The target was a bacterial DUF3768 domain-containing protein. Its site comprised a β-strand, an adjoining loop bearing arginines, and a helical surface rich in alanine and methionine.

Target sequence: MHDTTDLSCARQRTERIALLNDAARQGRDRTARIVMTSGLLAEFSGDTVADSMMAQARLMAALRHCTFAPDSPERDFASMDVDGIKVLMKIDYFDTELAFGSEDPANPAMTRRVITLMRPADY

The starting design was an 87-residue minibinder: NISEERLKKIAEIMAKLAKNPSLKAIKKLFIENGLLTEEEAKEEVEEDEEEIQQVYVTKDGGEPTEEEKEGAIPAFALNLIYRVLEQ

The two are predicted to dock like this:
């Protein structure tokens, strides 16, 4: 069942998915949707429009630069610390209509990624 | 202090912008308001013809309401805001 060729193909598919996830969180996939929970934004100080924009800007920077543990080989989940606040990042793979799960996350023509930034309480 | 004043200026500019503003339009207003130099704007240019990744805020991380969609901010605008505020 497992031989070197099979493992290499599985690793190649996993890395292809991970590269697509990197592109999405770094702004290179314009079909990707980025969502932040309102509860996450409430953890940052201030309640003005300006404070909300700053919090969102800092969260986007954290998203672009986040790092991953080896147990997330698709780079589709991370825990971050942003200004002392714990933030979870999750990428979900949907079909292009955002109705059902993608049939092939390694195929961007069939997939629309949704990246969610949330508190652990929101997960 | 200075970050608070710059943030207030940024919020005022963003409130005046048309729906779905171009990166070029945002850069022009930031330059006019002393938030960005022309040299900095040149070094950070991405092409205006690119489709724009939107950032939504929703209650539970789900589908944004129409009101939440109206409040969406393009990712490139948030990136520019971050760079301006971290100066």
């Amino acid at each position: 069942m497992h031989d070197t060729t099979d493992l290499s193909c599985a690793r190649q598919r996993t890395e292809r998915i991970a590269l697509l996830n990197d592109a999405a969180r770094q702004g290179r996939d314009r079909t990707a949707r980025i969502v932040m929970t309102s509860g996450l934004l409430a953890e940052f100080s201030g309640d003005t429009v300006a404070d909300s924009m700053m919090a969102q800007a800092r969260l986007m920077a954290a998203l672009r630069h986040c790092t991953f543990a080896p147990d997330s080989p698709e780079r589709d989940f991370a825990s971050m610390d942003v200004d002392g606040i714990k933030v979870l990042m999750k990428i979900d793979y949907f079909d292009t209509e955002l109705a059902f799960g993608s049939e092939d996350p390694a195929n961007p023509a069939m997939t629309r990624r949704v990246i969610t930034l949330m508190r652990p309480a929101d997960y | 202090n200075i970050s608070e004043e710059r943030l207030k200026k940024i919020a005022e500019i963003m409130a005046k912008l048309a729906k779905n503003p171009s990166l070029k339009a945002i850069k022009k207003l930031f330059i006019e308001n002393g938030l960005l130099t022309e040299e900095e704007a040149k070094e950070e240019v991405e092409e205006d013809e690119e489709e724009i990744q939107q950032v939504y805020v929703t209650k539970d991380g789900g589908e944004p309401t129409e009101e939440e969609k109206e409040g969406a901010i393009p990712a490139f605008a948030l990136n520019l805001i971050y760079r301006v505020l971290e100066q």

The binder's strand paired with target Ile34, Met36 and Ser38, while its first and fifth helices lay against the target helix running through Ala50 to Arg64. All structures and binding outcomes here were computed, and none was measured. Each mutant was compared with the parent sequence, meaning the best design up to that point.

The first mutant combined Y56A, D60F and I73V. Tyr56, on the binder's strand, rested against target Arg33; in the loops, Asp60 grazed target Thr37 and Ile73 met target Met53. The mutant was a poorer predicted binder. Ala56 kept the backbone hydrogen bonds but lost Arg33, as did binder Pro64, while Val73 fell short of the target and Phe60 added nothing. Either truncation could have been responsible.

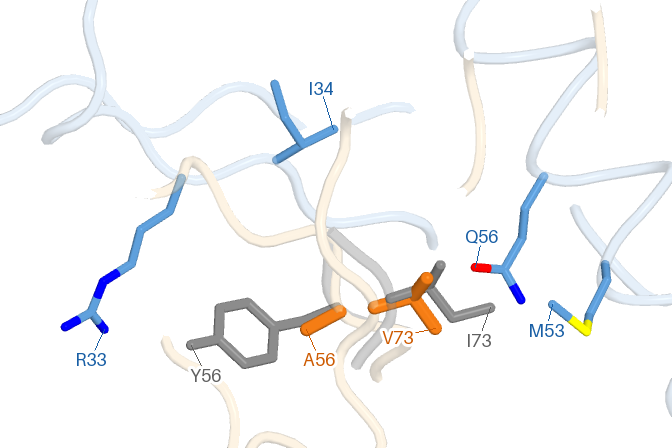
Y56A and I73V near target Arg33, Ile34, Met53 and Gln56, with old side chains gray, new ones orange and target residues blue. Here and below, any dashes link polar atoms that lie close in one sampled model; the text goes by what most predictions agree on, which may be fewer bonds.

E63D shortened a loop glutamate that formed a salt bridge with target Arg33. The change was predicted to be harmless, though it was not retained. Aspartate made the same bridge, suggesting that charge mattered more than length.

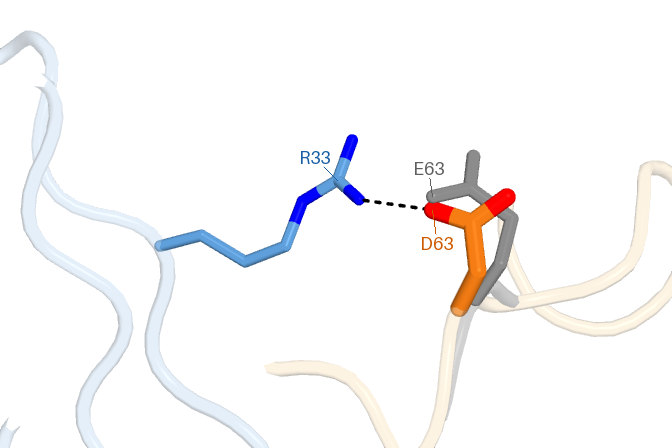
E63D beside target Arg33.

In the fifth helix, I81R replaced an isoleucine that touched target Ala57. The calculation disfavored it. Arg81 found no lasting contact, and its charge was probably ill suited to this nonpolar surface.

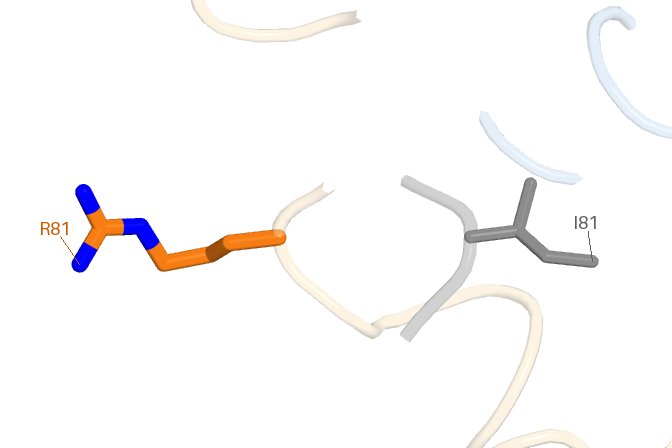
I81R, with the old binder laid onto the new pose.

I26M altered a second-helix residue that had no consistent contact with the target. This mutant scored above the parent sequence and replaced it. Met26 made no such contact either, so the interface offered no explanation.

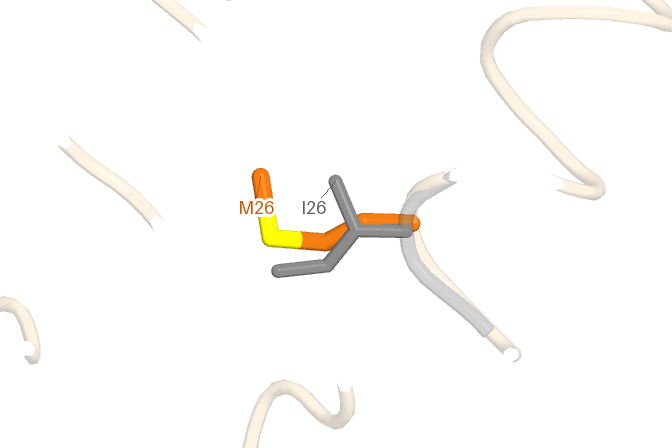
The site of I26M in the binder.

Q53Y, L78P and N79R were introduced together. Loop residue Gln53 hydrogen-bonded to the backbone of target Ala24 and Asp29; in the fifth helix, Leu78 covered target Gln56, Ala57 and Met60, and Asn79 hydrogen-bonded to target Arg64. The result was a far poorer predicted binder. Tyr53 bonded instead to the backbone of target residues 25 to 27, Pro78 lost the leucine's contacts, and Arg79 only brushed Arg64. Proline may have distorted the helix and the two arginines may have repelled each other, but these effects were not separated.

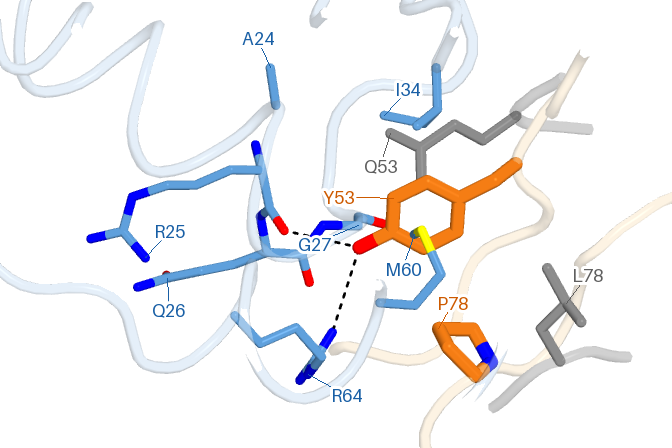
Q53Y and L78P with target Ala24 to Gly27, Ile34, Met60 and Arg64.

I81L exchanged the isoleucine over target Ala57 for its isomer. The prediction was essentially unchanged, and the parent sequence stood. Leu81 additionally reached target Met53 and Met54, a gain perhaps offset by binder Leu7 and Ala11 losing target Ala50.

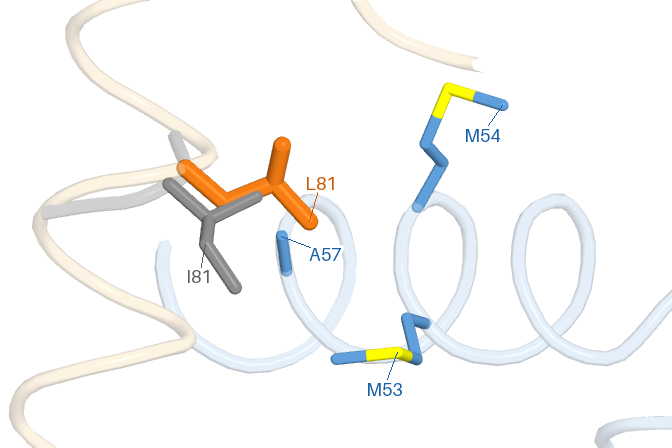
I81L with target Met53, Met54 and Ala57.

L78F put an aromatic ring where leucine lay against target Gln56, Ala57 and Met60. It scored level with the parent sequence and was set aside. Phenylalanine touched the same residues, so the patch apparently had room for extra bulk without rewarding it.

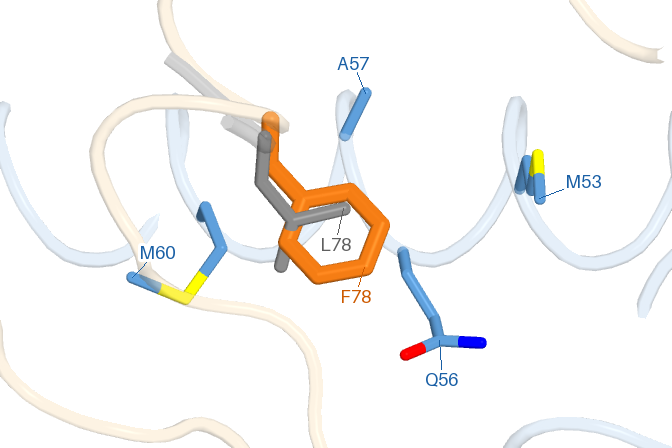
L78F with target Met53, Gln56, Ala57 and Met60.

The loop proline resting on target Arg33 was changed in P64T. This single mutation was predicted to be very harmful. Thr64 only skimmed target Val35, and the salt bridge from binder Glu63 to Arg33 disappeared. The rigid proline ring had probably held the loop in a shape that served both contacts.

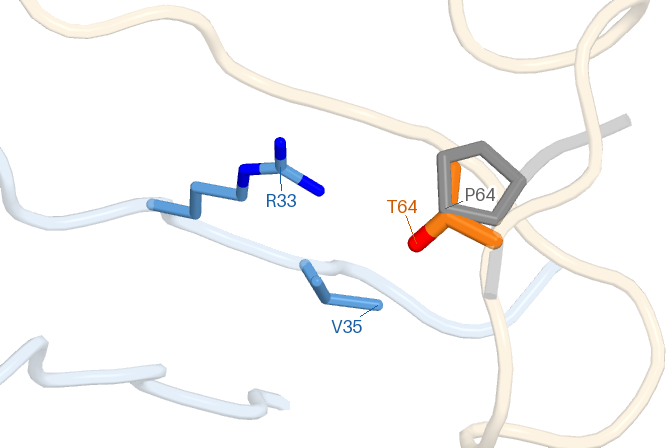
P64T with target Arg33 and Val35.

Another mutant carried N1Q, Q53E and Q54G. Asn1 had no stable partner, Gln53 bonded to the target loop's backbone, and strand residue Gln54 made a backbone hydrogen bond with target Ile34. It scored below the parent sequence. Gln1 remained unengaged, Glu53 turned to salt bridges with target Arg33 and Arg112, and Gly54 lost the bond to Ile34. The new charge pairs seemingly failed to repay the lost hydrogen bonds, and flexible glycine may have loosened the strand.

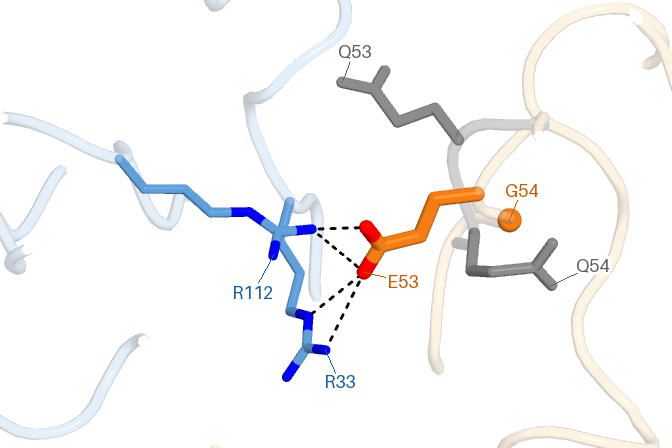
Q53E and Q54G with target Arg33 and Arg112, the old binder laid onto the new pose.

Y82Q removed a fifth-helix ring that spanned target Ala57, Arg58 and Ala61. Predicted binding was poorer. Gln82 kept both alanines and hydrogen-bonded to target Arg64 but lost Arg58, which suggested that broad coverage was worth more than the added polar bond.

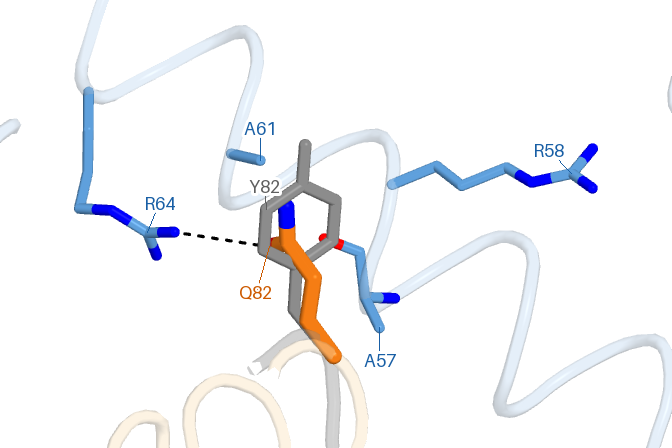
Y82Q with target Ala57, Arg58, Ala61 and Arg64.

E47K, T58W and P64Y changed a loop glutamate at the fringe of target Arg30, a strand threonine against target Val35, and the proline on target Arg33. The combination was strongly disfavored by the calculation. Lys47 made no regular contact, whereas Trp58 extended to target Thr37 and Thr116, and Tyr64 hydrogen-bonded to Arg33. Binder Glu66 took over the salt bridge from Glu63. Given the result for P64T, loss of the proline was a plausible cause, although the other mutations may have contributed.

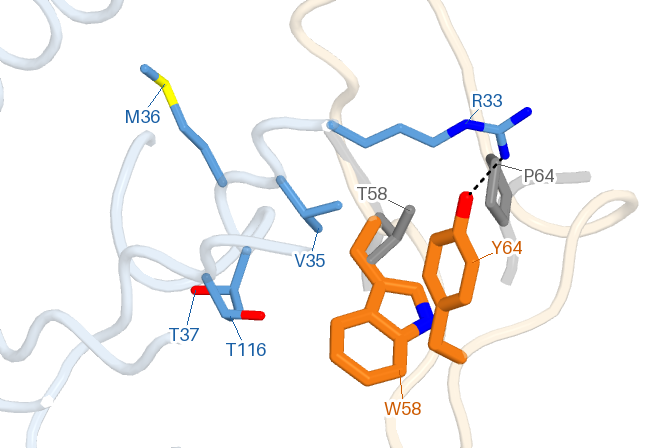
T58W and P64Y with target Arg33, Val35, Met36, Thr37 and Thr116.

I52M affected a loop residue in glancing contact with target Arg30. It was neutral in the calculation and was not kept. Methionine was just as peripheral, which probably explained the indifference.

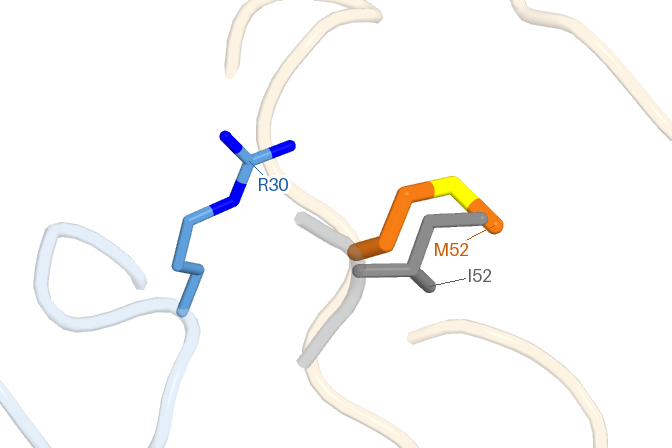
I52M beside target Arg30.

In the mutant bearing E46D, Y56L and Y82V, the original loop glutamate had scarcely reached target Arg30, while the tyrosines had covered target Arg33 and the Ala57, Arg58 and Ala61 patch, respectively. Together the mutations were predicted to be harmful. Asp46 and Leu56 preserved their predecessors' contacts, but Val82 traded Arg58 for target Met60, and the binder's first helix lost target Ala50. Reduced aromatic surface was a likely, though unproven, cause.

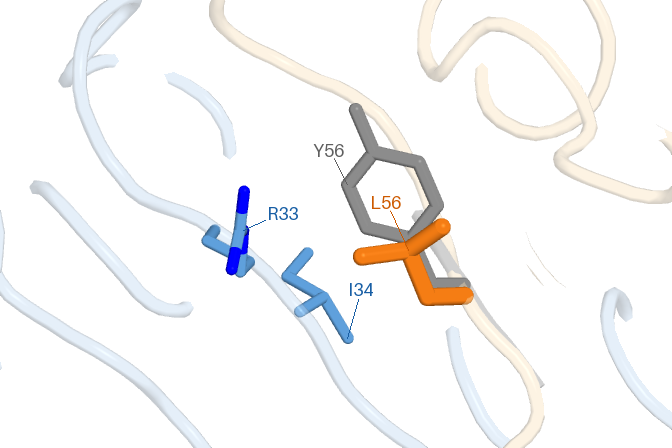
Y56L with target Arg33 and Ile34.

V55M lengthened a strand residue nestled among target Ile34, Met36 and Met60. The mutant fell below the parent sequence. Met55 had the same neighbors, but binder Asn79 lost its hydrogen bond to target Arg64. Compact, β-branched valine presumably fitted better, with methionine nudging the fifth helix out of position.

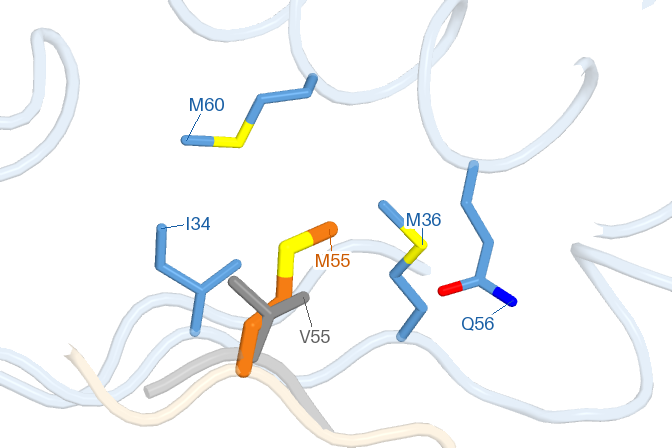
V55M with target Ile34, Met36, Gln56 and Met60.

I52Q, E63D and L78F revisited the isoleucine near target Arg30, the glutamate paired with target Arg33, and the leucine on the target helix. The calculation registered no real difference, and the parent sequence remained. Gln52 stayed marginal and Phe78 kept the leucine's partners. Asp63 now hardly reached Arg33, implying that this salt bridge was dispensable and that its loss alone did not explain P64T.

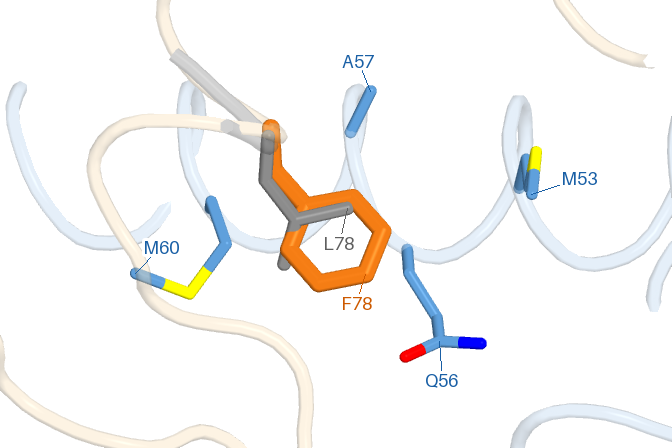
L78F in the combined mutant, with target Met53, Gln56, Ala57 and Met60.

Y56N was combined with A75G and L85K in the fifth helix. Tyr56 had lain on target Arg33, Ala75 had lightly met target Met60, and Leu85 had touched target Met54. This was a poorer predicted binder. Asn56 retained the strand pairing, but both it and binder Pro64 lost Arg33; Gly75 lost contact, while Lys85 still reached Met54. The missing ring, a helix-weakening glycine or a charge beside methionine could each have been costly.

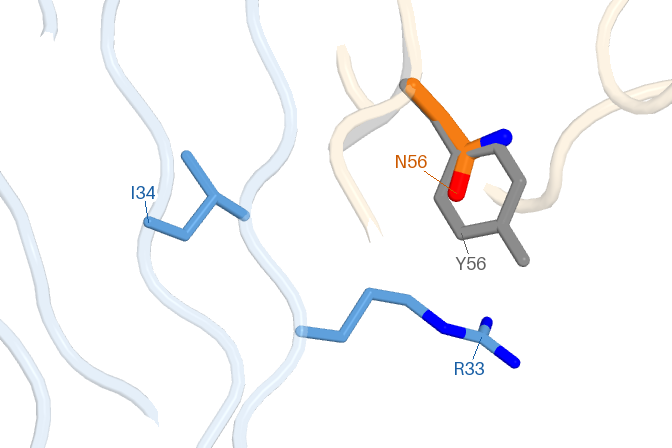
Y56N with target Arg33 and Ile34.

A11R, at a first-helix alanine touching target Ala50, was made alongside I52M near target Arg30 and I81L over target Ala57. The calculation favored this mutant, which became the parent sequence. Arg11 formed a salt bridge with target Asp51 and lay along target Met54, Met52 stayed peripheral, and Leu81 covered target Met53, Met54 and Ala57. Binder Met14 and Ala18 gained target Ala50 and Val49, respectively, as binder Leu7 disengaged. Since I52M and I81L had each been neutral alone, A11R probably contributed, either by itself or in concert with them.

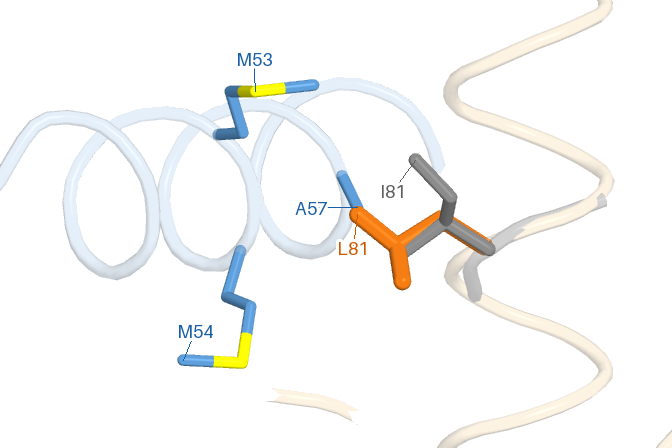
I81L in the combined mutant, with target Met53, Met54 and Ala57.

R11I, M14L and T58I then replaced the arginine paired with target Asp51, the first-helix methionine on target Ala50 and Met53, and the strand threonine on target Val35. The set was predicted to be helpful and was carried forward. Ile11 gave up the salt bridge but kept target Met54, which Leu14 now also reached, and Ile58 preserved both the Val35 contact and the strand pairing. Better nonpolar matching may have been responsible, although no single mutation could be credited.

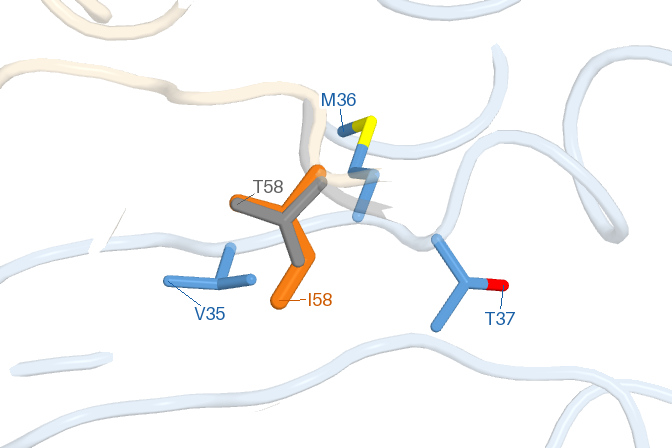
T58I with target Val35, Met36 and Thr37.

That mutant was the best of the series and a far better predicted binder than the starting design, with a confidently modelled interface. It differed from the start by A11I, M14L, I26M, I52M, T58I and I81L.

Final sequence: NISEERLKKIIEILAKLAKNPSLKAMKKLFIENGLLTEEEAKEEVEEDEEEMQQVYVIKDGGEPTEEEKEGAIPAFALNLLYRVLEQ

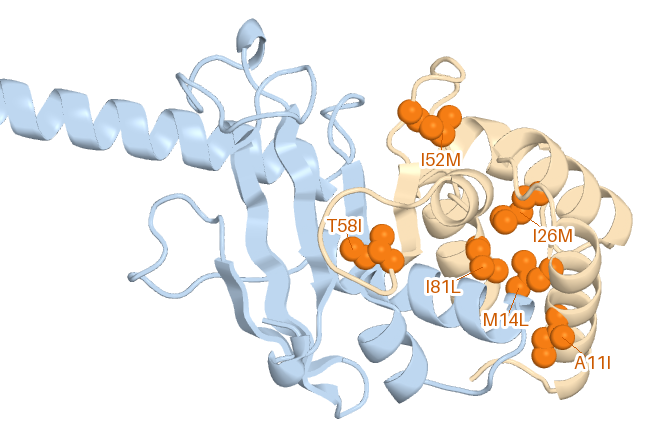
The final complex, with the target pale blue, the binder pale orange and side chains that differ from the start as orange spheres.

Overall, the predictions favored a binder that paired its strand with target Ile34 to Ser38 and covered the neighboring helix with nonpolar side chains. On the binder's strand, the preferred design had compact valine at position 55, tyrosine at 56 against target Arg33, and β-branched isoleucine at 58. In its loops, it kept Gln53 for hydrogen bonds to the target backbone and Pro64 beside Arg33, while position 63 accepted either acid. Facing the target helix, the calculation favored aliphatic residues at binder positions 11 and 14, leucine or phenylalanine at 78, leucine or isoleucine at 81, and tyrosine at 82. It also preferred methionine at 26, away from the interface.

The predictions argued most clearly against replacing binder Pro64, and also against lengthening Val55, placing arginine at 81 or removing the ring at 82. Combinations that removed Tyr56, or put proline or glycine into the contacting helix or strand, were disfavored too. New salt bridges and hydrogen bonds gave no reliable predicted benefit when they came at the expense of backbone pairing or nonpolar fit.